The target is NrdH-redoxin from Auritidibacter, or possibly one domain of it.

Target sequence: MSTDDCAPDTPPPVLQVLVKSGCHLCEEAIATAEQIAEEFHVDCGVIDASLRPDLAERFVEEIPVLFVDGLQRDFWRIDTVRLRALLSARRPSSDRPSIEAE

Starting binder, a 71-residue minibinder: SSPEEEKLFREFLRIAKELAEKSEELRKVAEELTEEDYREVFRKMGGKLDPKKIAIGMVRQLEIKKDEAAQ

Co-folded model of the target and the binder:
């Protein structure tokens, strides 16, 4: 059992958007992801690149990055048709691995 | 799309081809991208034609496509 098991057991959000300061596209990406998350009744979270230097280094040129169930599925401007299709096909209770730089 | 947007898309493709002629890595990426992939990268760029961003978008679009195919 890791030390993380001593904290509240909250699974990571289904949708996560990696953002950074000074990012012109990030507000739109967050708004889009939050709207679609609400539509599909899933959680959406924001990852601040300044708090994840591993992700910042890996994805610096692709921010904002959209993750679905911990996997990168889009970048820059979100394809909403594709995201809705991904969520429609998604099985509830799927494992959601932590986002890794590699 | 409008005639002006199609003209920009053709210029985007011309630049992408030039980049692929200069880089073996981008040549290999270009061999696996479809026109649909190029149109998506072009859309994500919002009509900008920065060659560095074109190269990044090409590589990333292919990686996402491959990751989906592998699950």
């Amino acid at each position: 059992m890791s030390t993380d098991d001593c904290a509240p057991d909250t699974p990571p959000p289904v949708l996560q958007v990696l953002v950074k300061s000074g990012c012109h596209l990030c507000e739109e990406a967050i708004a889009t992801a939050e709207q679609i998350a609400e539509e599909f009744h899933v959680d959406c979270g924001v990852i601040d690149a300044s708090l994840r230097p591993d992700l910042a280094e890996r994805f610096v040129e692709e921010i904002p990055v959209l993750f679905v169930d911990g996997l990168q599925r889009d970048f820059w401007r979100i394809d909403t048709v594709r995201l809705r299709a991904l969520l429609s096909a998604r099985r509830p209770s799927s494992d959601r691995p932590s986002i890794e730089a590699e | 799309s409008s005639p002006e947007e199609e003209k920009l898309f053709r210029e985007f493709l011309r630049i992408a081809k030039e980049l692929a002629e200069k880089s073996e890595e981008l040549r290999k990426v270009a061999e696996e991208l479809t026109e649909e992939d190029y149109r998506e990268v072009f859309r994500k760029m919002g009509g900008k034609l920065d060659p560095k961003k074109i190269a990044i978008g090409m590589v990333r679009q292919l990686e996402i496509k491959k990751d989906e195919a592998a699950q």

The site centres on a target strand running from Leu71 to Phe75 and the loop after it, which holds Trp76, Arg77 and Asp79. Target Glu61, Glu62 and Arg82 lie on nearby helices. The binder meets this mix of aromatic and charged side chains mainly with helices 3 and 4.

All structures and binding outcomes here are computed, and none is measured. Each mutant is built from and compared with the baseline, the best design so far.

## Mutant 1

Q: In helix 4, Lys53 rests against target Trp76 and Asp67 grazes target Arg73. Is the predicted effect of K53F and D67E on affinity positive, negative or null?

A: Positive, and both swaps enter the baseline. Phe53 also lies against Trp76, while Glu67 brushes target Gln72 and Arg73. An aromatic ring may suit the tryptophan, but the contacts change little and neither swap can take the credit alone.

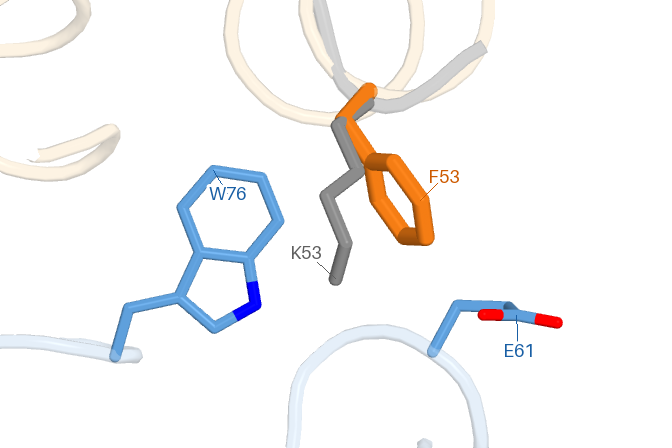
K53F near target Glu61 and Trp76, with the old side chain gray, the new one orange and target residues blue. Only one of the repeated predictions is pictured each time, with dashes for its possible hydrogen bonds; the description keeps to bonds found in a majority of the models.

## Mutant 2

Q: Lys44, in helix 3, forms a salt bridge with target Asp74, hydrogen-bonds to the target backbone and lies against Phe75 and Trp76. Phe53 touches Trp76, and Gly57 skims both rings. After K44V, F53V and G57L, is the binder predicted to attach better?

A: No, far less well, so the baseline stays. No reliable bound arrangement emerges. Valine lacks lysine's charge and reach, and leucine may crowd the space that glycine leaves open.

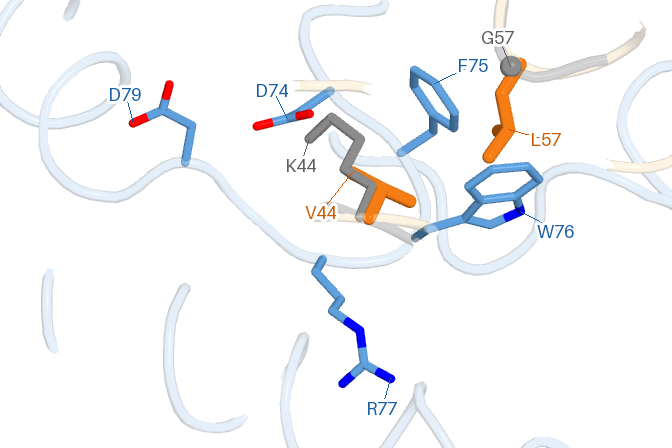
K44V and G57L on the baseline's pose, near target Asp74, Phe75, Trp76 and Arg77.

## Mutant 3

Q: Arg43, in helix 3, hydrogen-bonds to the backbone of target Arg77. Phe53 touches target Trp76, and Glu68 lies against target Arg73 while pairing with Arg82. Assume R43Q, F53L and E68A are introduced. Is binding predicted to drop?

A: Yes, steeply, and the swaps are discarded. The binder's placement becomes uncertain. Alanine cannot keep Glu68's salt bridge, a plausible cost, though the other swaps may contribute.

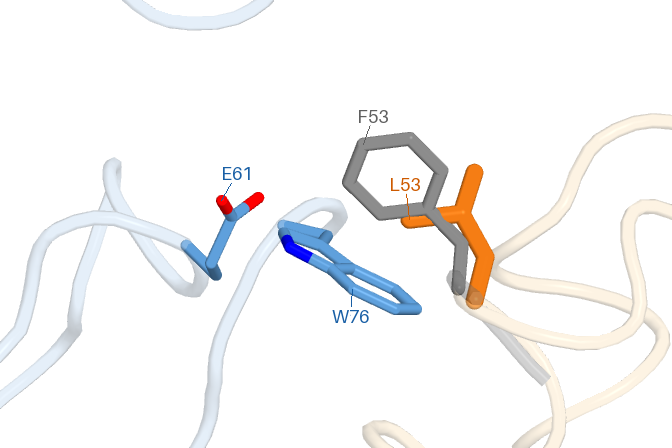
F53L near target Glu61 and Trp76.

## Mutant 4

Q: Glu40, in helix 3, sits near the like charges of target Asp74 and Asp79. Arg60, in helix 4, forms a salt bridge with target Glu62, hydrogen-bonds to Gln72 and lies against Phe75. Is the E40R, R60Y mutant predicted to bind worse than the baseline?

A: Yes, much worse, and it is set aside. No trustworthy complex is found. Arg40 should suit its acidic neighbours, so suspicion falls on tyrosine, which cannot replace Arg60's charge.

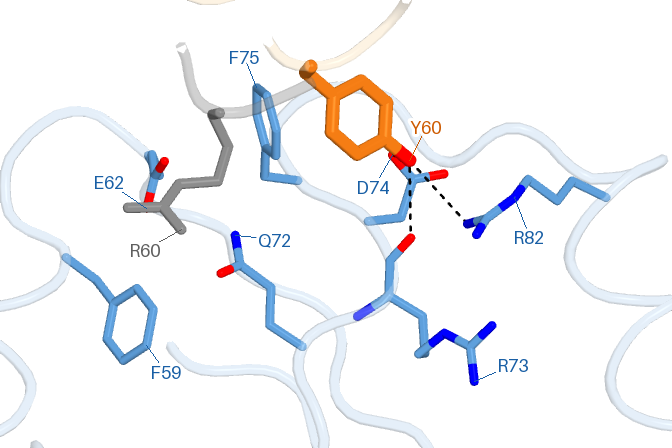
R60Y near target Glu62, Gln72 and Phe75.

## Mutant 5

Q: Lys44 bridges to target Asp74 and bonds to the target backbone, while Lys48, in a loop, grazes target His24. What is the predicted effect of K44R and K48L?

A: Strongly negative, so the baseline stands. The binder has no dependable position. Arginine keeps the charge, but its broader tip may not fit where lysine's does. The loop swap could also be responsible.

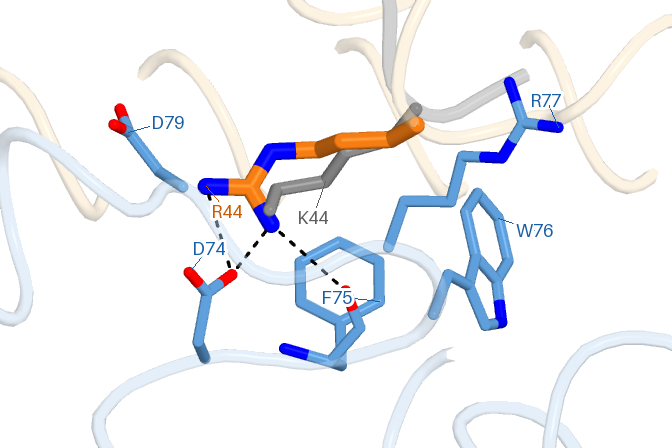
K44R near target Asp74, Phe75, Trp76 and Arg77.

## Mutant 6

Q: Leu8 in helix 1 and Ala55 in helix 4 make no lasting target contact, and Gln61 just reaches target Phe75. Do L8R, A55I and Q61Y improve predicted attachment?

A: Yes, and all three join the baseline. Tyr61 now packs against Phe75, while Arg8 and Ile55 stay off the interface. Binder Glu40 is no longer close to target Asp74, and binder Ile64 stops touching it. Ring-to-ring packing is a likely benefit, though the other swaps could help through the fold.

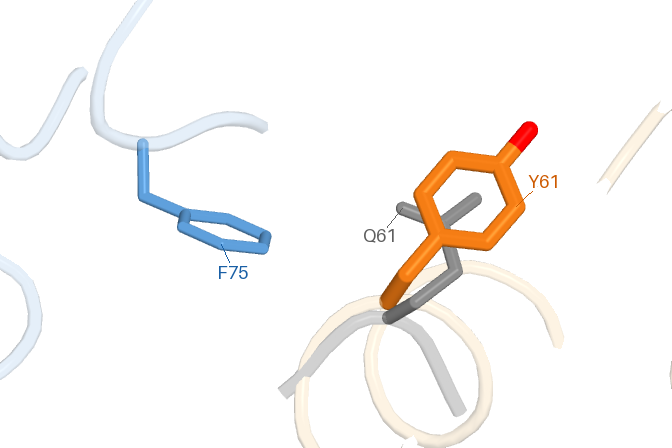
Q61Y beside target Phe75.

## Mutant 7

Q: Lys44 pairs with target Asp74, Lys48 brushes target His24, and the binder's terminal Gln71 hydrogen-bonds to target Arg73. With K44D, K48N and Q71K, is binding predicted to drop?

A: Yes, sharply, and none is kept. No convincing complex forms in the model. Asp44 would face an aspartate and Lys71 an arginine, so repulsion may replace attraction at both places.

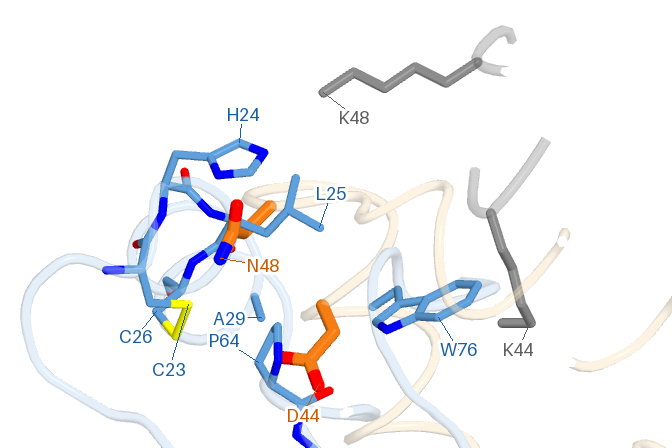
K44D and K48N on the baseline's pose, with target residues including His24, Leu25 and Trp76.

## Mutant 8

Q: Neither Lys22 in helix 1 nor Leu62 in helix 4 touches the target consistently. Is the K22E, L62V mutant predicted to bind worse?

A: No, it is about equivalent, and the baseline stays. The new residues also remain off the interface. Binder Gln71 loses its hydrogen bond to target Arg73, which suggests that this bond is dispensable.

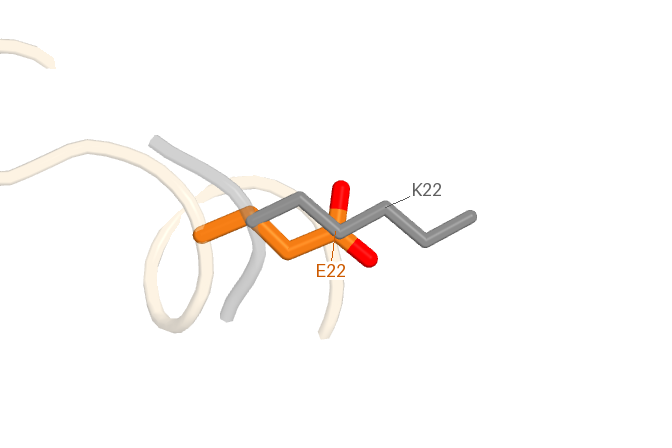
K22E, with no target residue close enough to draw.

## Mutant 9

Q: Ile15, in helix 1, has no regular target contact, and neither has Leu62. How do I15L and L62V affect predicted affinity?

A: Very negatively, so both are dropped. Neither new residue engages the target, and the contacts do not explain the loss. Since L62V is tolerated in mutant 8, I15L or the combination may disturb the binder's own packing.

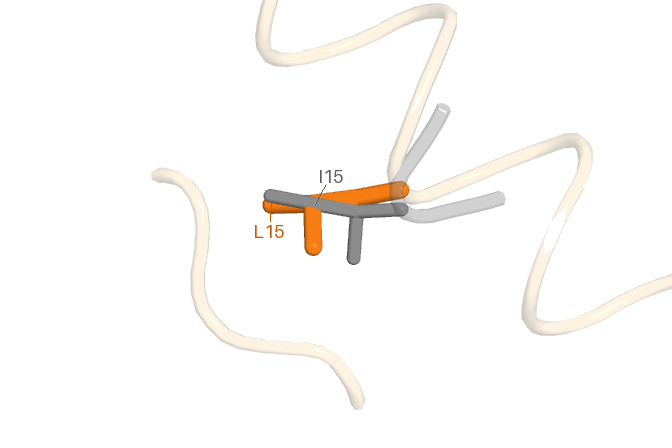
I15L, with no target residue close enough to draw.

## Mutant 10

Q: Glu25, in helix 2, is off the interface, and Phe53 lies against target Trp76. After E25D and F53K, is the binder expected to attach better?

A: No, about as before, leaving the baseline unchanged. Asp25 gains no lasting contact, and the restored Lys53 only skims Trp76. The ring at 53 seems optional here, a reason for caution in crediting it for mutant 1.

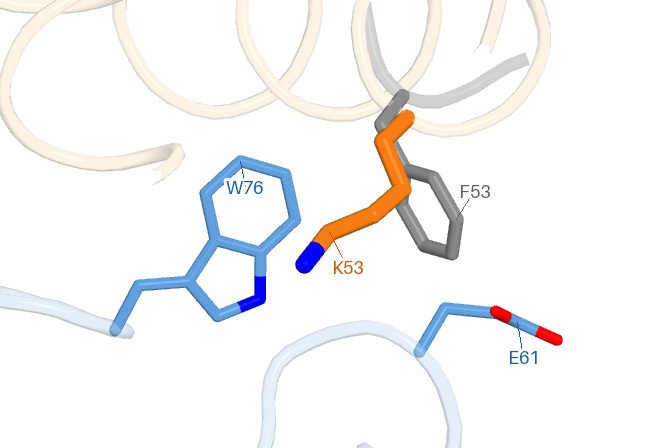
F53K near target Glu61 and Trp76.

## Mutant 11

Q: Ile56, in helix 4, packs against target Glu61 and Trp76. Binder Tyr61 touches target Phe75, and Gln71 bonds to target Arg73. Assume I56H, Y61L and Q71M are made. Is binding predicted to drop?

A: Yes, by a lot, and the mutant is discarded. His56 keeps the old contacts and adds a hydrogen bond to target Glu62. Met71 lies against target Leu71 and Arg73, and binder Glu40 pairs with target Arg82 but nears Asp74 again. Leu61 only grazes target Phe75 and Arg82. Lost aromatic packing, or a polar histidine beside Trp76, may outweigh the added contacts.

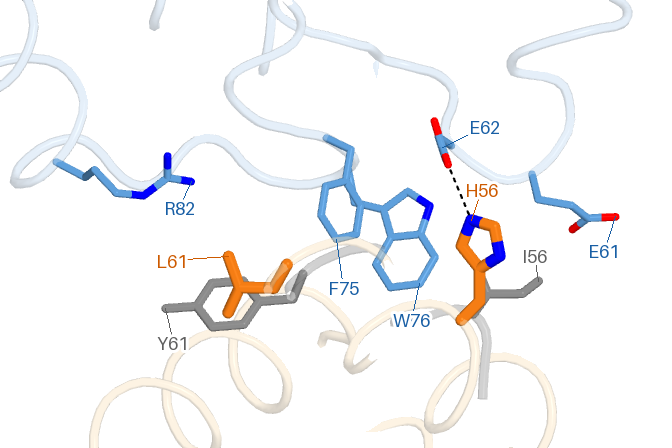
I56H and Y61L near target Glu61, Glu62, Phe75, Trp76 and Arg82.

## Mutant 12

Q: Lys44 and Arg60 form salt bridges with target Asp74 and Glu62, respectively, and the loop residue Gly46 brushes target Arg77. Is the K44Q, G46R, R60A mutant predicted to bind worse?

A: Yes, far worse, so the baseline holds. The model cannot place the binder with confidence. Both bridging charges are gone, and Arg46 may be repelled by Arg77.

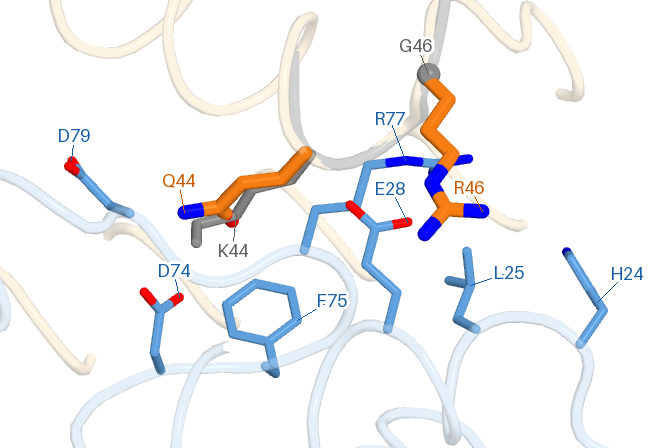
K44Q and G46R on the baseline's pose, near target His24, Asp74, Phe75 and Arg77.

## Mutant 13

Q: Glu40 touches target Asp79, Arg60 pairs with target Glu62, and Glu68 pairs with target Arg82. Is the predicted effect of E40V, R60E and E68I positive, negative or null?

A: Heavily negative, and nothing carries forward. The bound position is unresolved. Valine removes a like-charge pairing, but that probably cannot offset losing two salt bridges and setting Glu60 against a target glutamate.

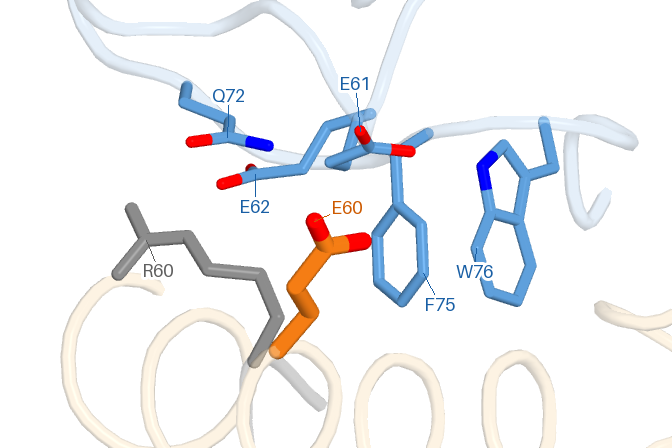
R60E on the baseline's pose, near target Glu61, Glu62, Gln72 and Phe75.

## Mutant 14

Q: Glu40 lies against target Asp79, and Lys44 holds target Asp74 and the Arg77 backbone. Do E40K and K44Y improve predicted attachment?

A: No, it weakens greatly, and the baseline remains. No credible complex appears. Tyrosine cannot form the salt bridge, and a lysine one helical turn away apparently cannot stand in.

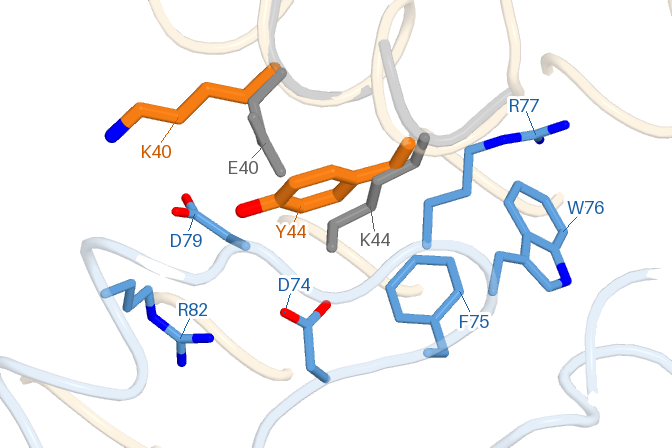
K44Y and E40K on the baseline's pose, near target Asp74, Arg77 and Asp79.

## Mutant 15

Q: The loop residue Ser23 is off the interface, and Phe53 touches target Trp76. With S23E and F53M, is binding predicted to drop?

A: No, it stays roughly level, and the baseline is retained. Glu23 makes no lasting contact, and Met53 rests on Trp76, although binder Lys44 loses a backbone hydrogen bond to target Arg77. Methionine's flexible, nonpolar chain seems an adequate substitute for the ring.

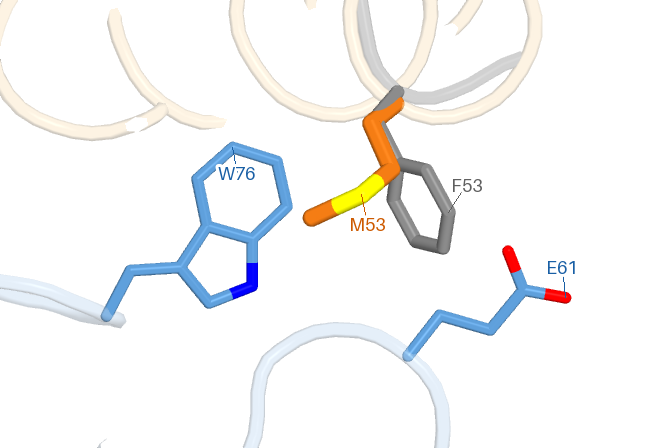
F53M near target Glu61 and Trp76.

## Mutant 16

Q: Lys44 pairs with target Asp74, neighbouring Met45 packs against target Trp76, and Arg60 pairs with target Glu62. Is the K44V, M45F, R60N mutant predicted to bind worse?

A: Yes, much worse, and it is not kept. Without a reliable bound structure, the fit of Phe45 cannot be judged. Losing both salt bridges is the likeliest cause.

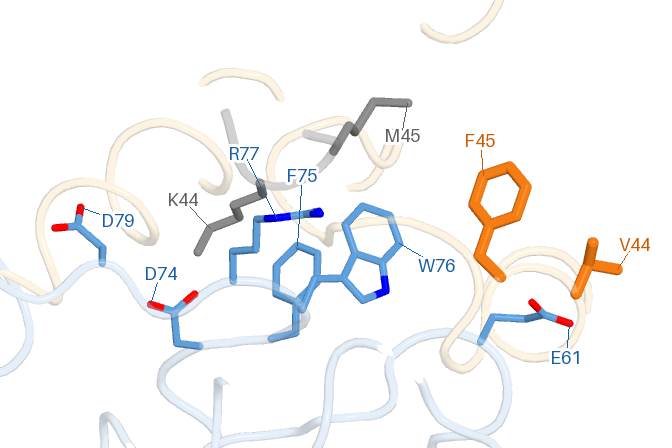
K44V and M45F on the baseline's pose, near target Asp74, Phe75, Trp76 and Arg77.

## What the target wants

The best design is mutant 6, which carries L8R, K53F, A55I, Q61Y and D67E. It is predicted to bind far better than the starting binder, with a confidently modelled interface.

Final sequence: SSPEEEKRFREFLRIAKELAEKSEELRKVAEELTEEDYREVFRKMGGKLDPKFIIIGMVRYLEIKKEEAAQ

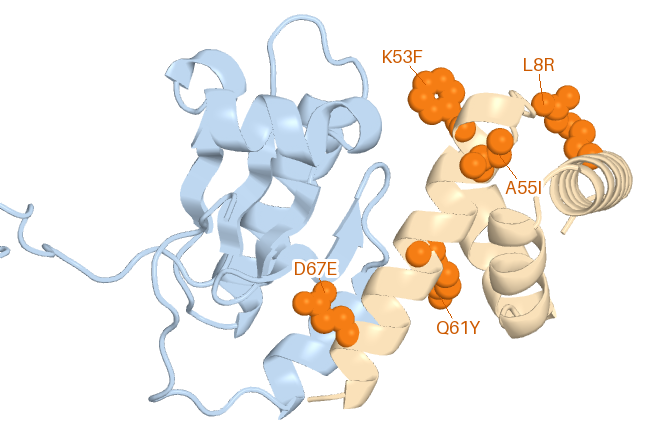
The final complex, with the target pale blue, the binder pale orange and side chains that differ from the start as orange spheres.

The predictions favor charged anchors around an aromatic centre. Binder Lys44 pairs with target Asp74 and bonds to the Arg77 backbone, while binder Arg60 engages target Glu62 and Gln72. Binder Glu68 and Lys52 add salt bridges to target Arg82 and Glu61, respectively. Every mutant replacing Lys44, Arg60 or Glu68 is predicted to bind far worse, though each includes other swaps.

At the centre, the predictions favor an aromatic residue at binder position 61 against target Phe75, alongside binder Ile64. Nonpolar Met45 and Ile56 cover target Trp76. Position 53 is more forgiving, with phenylalanine, methionine and lysine faring similarly.

They argue against removing or reversing the anchoring charges, and against assuming that arginine can replace Lys44. No mutant that changes Glu40 helps, despite its acidic neighbours, though each also loses an anchor. Even conservative swaps away from the interface call for care, as I15L with L62V shows.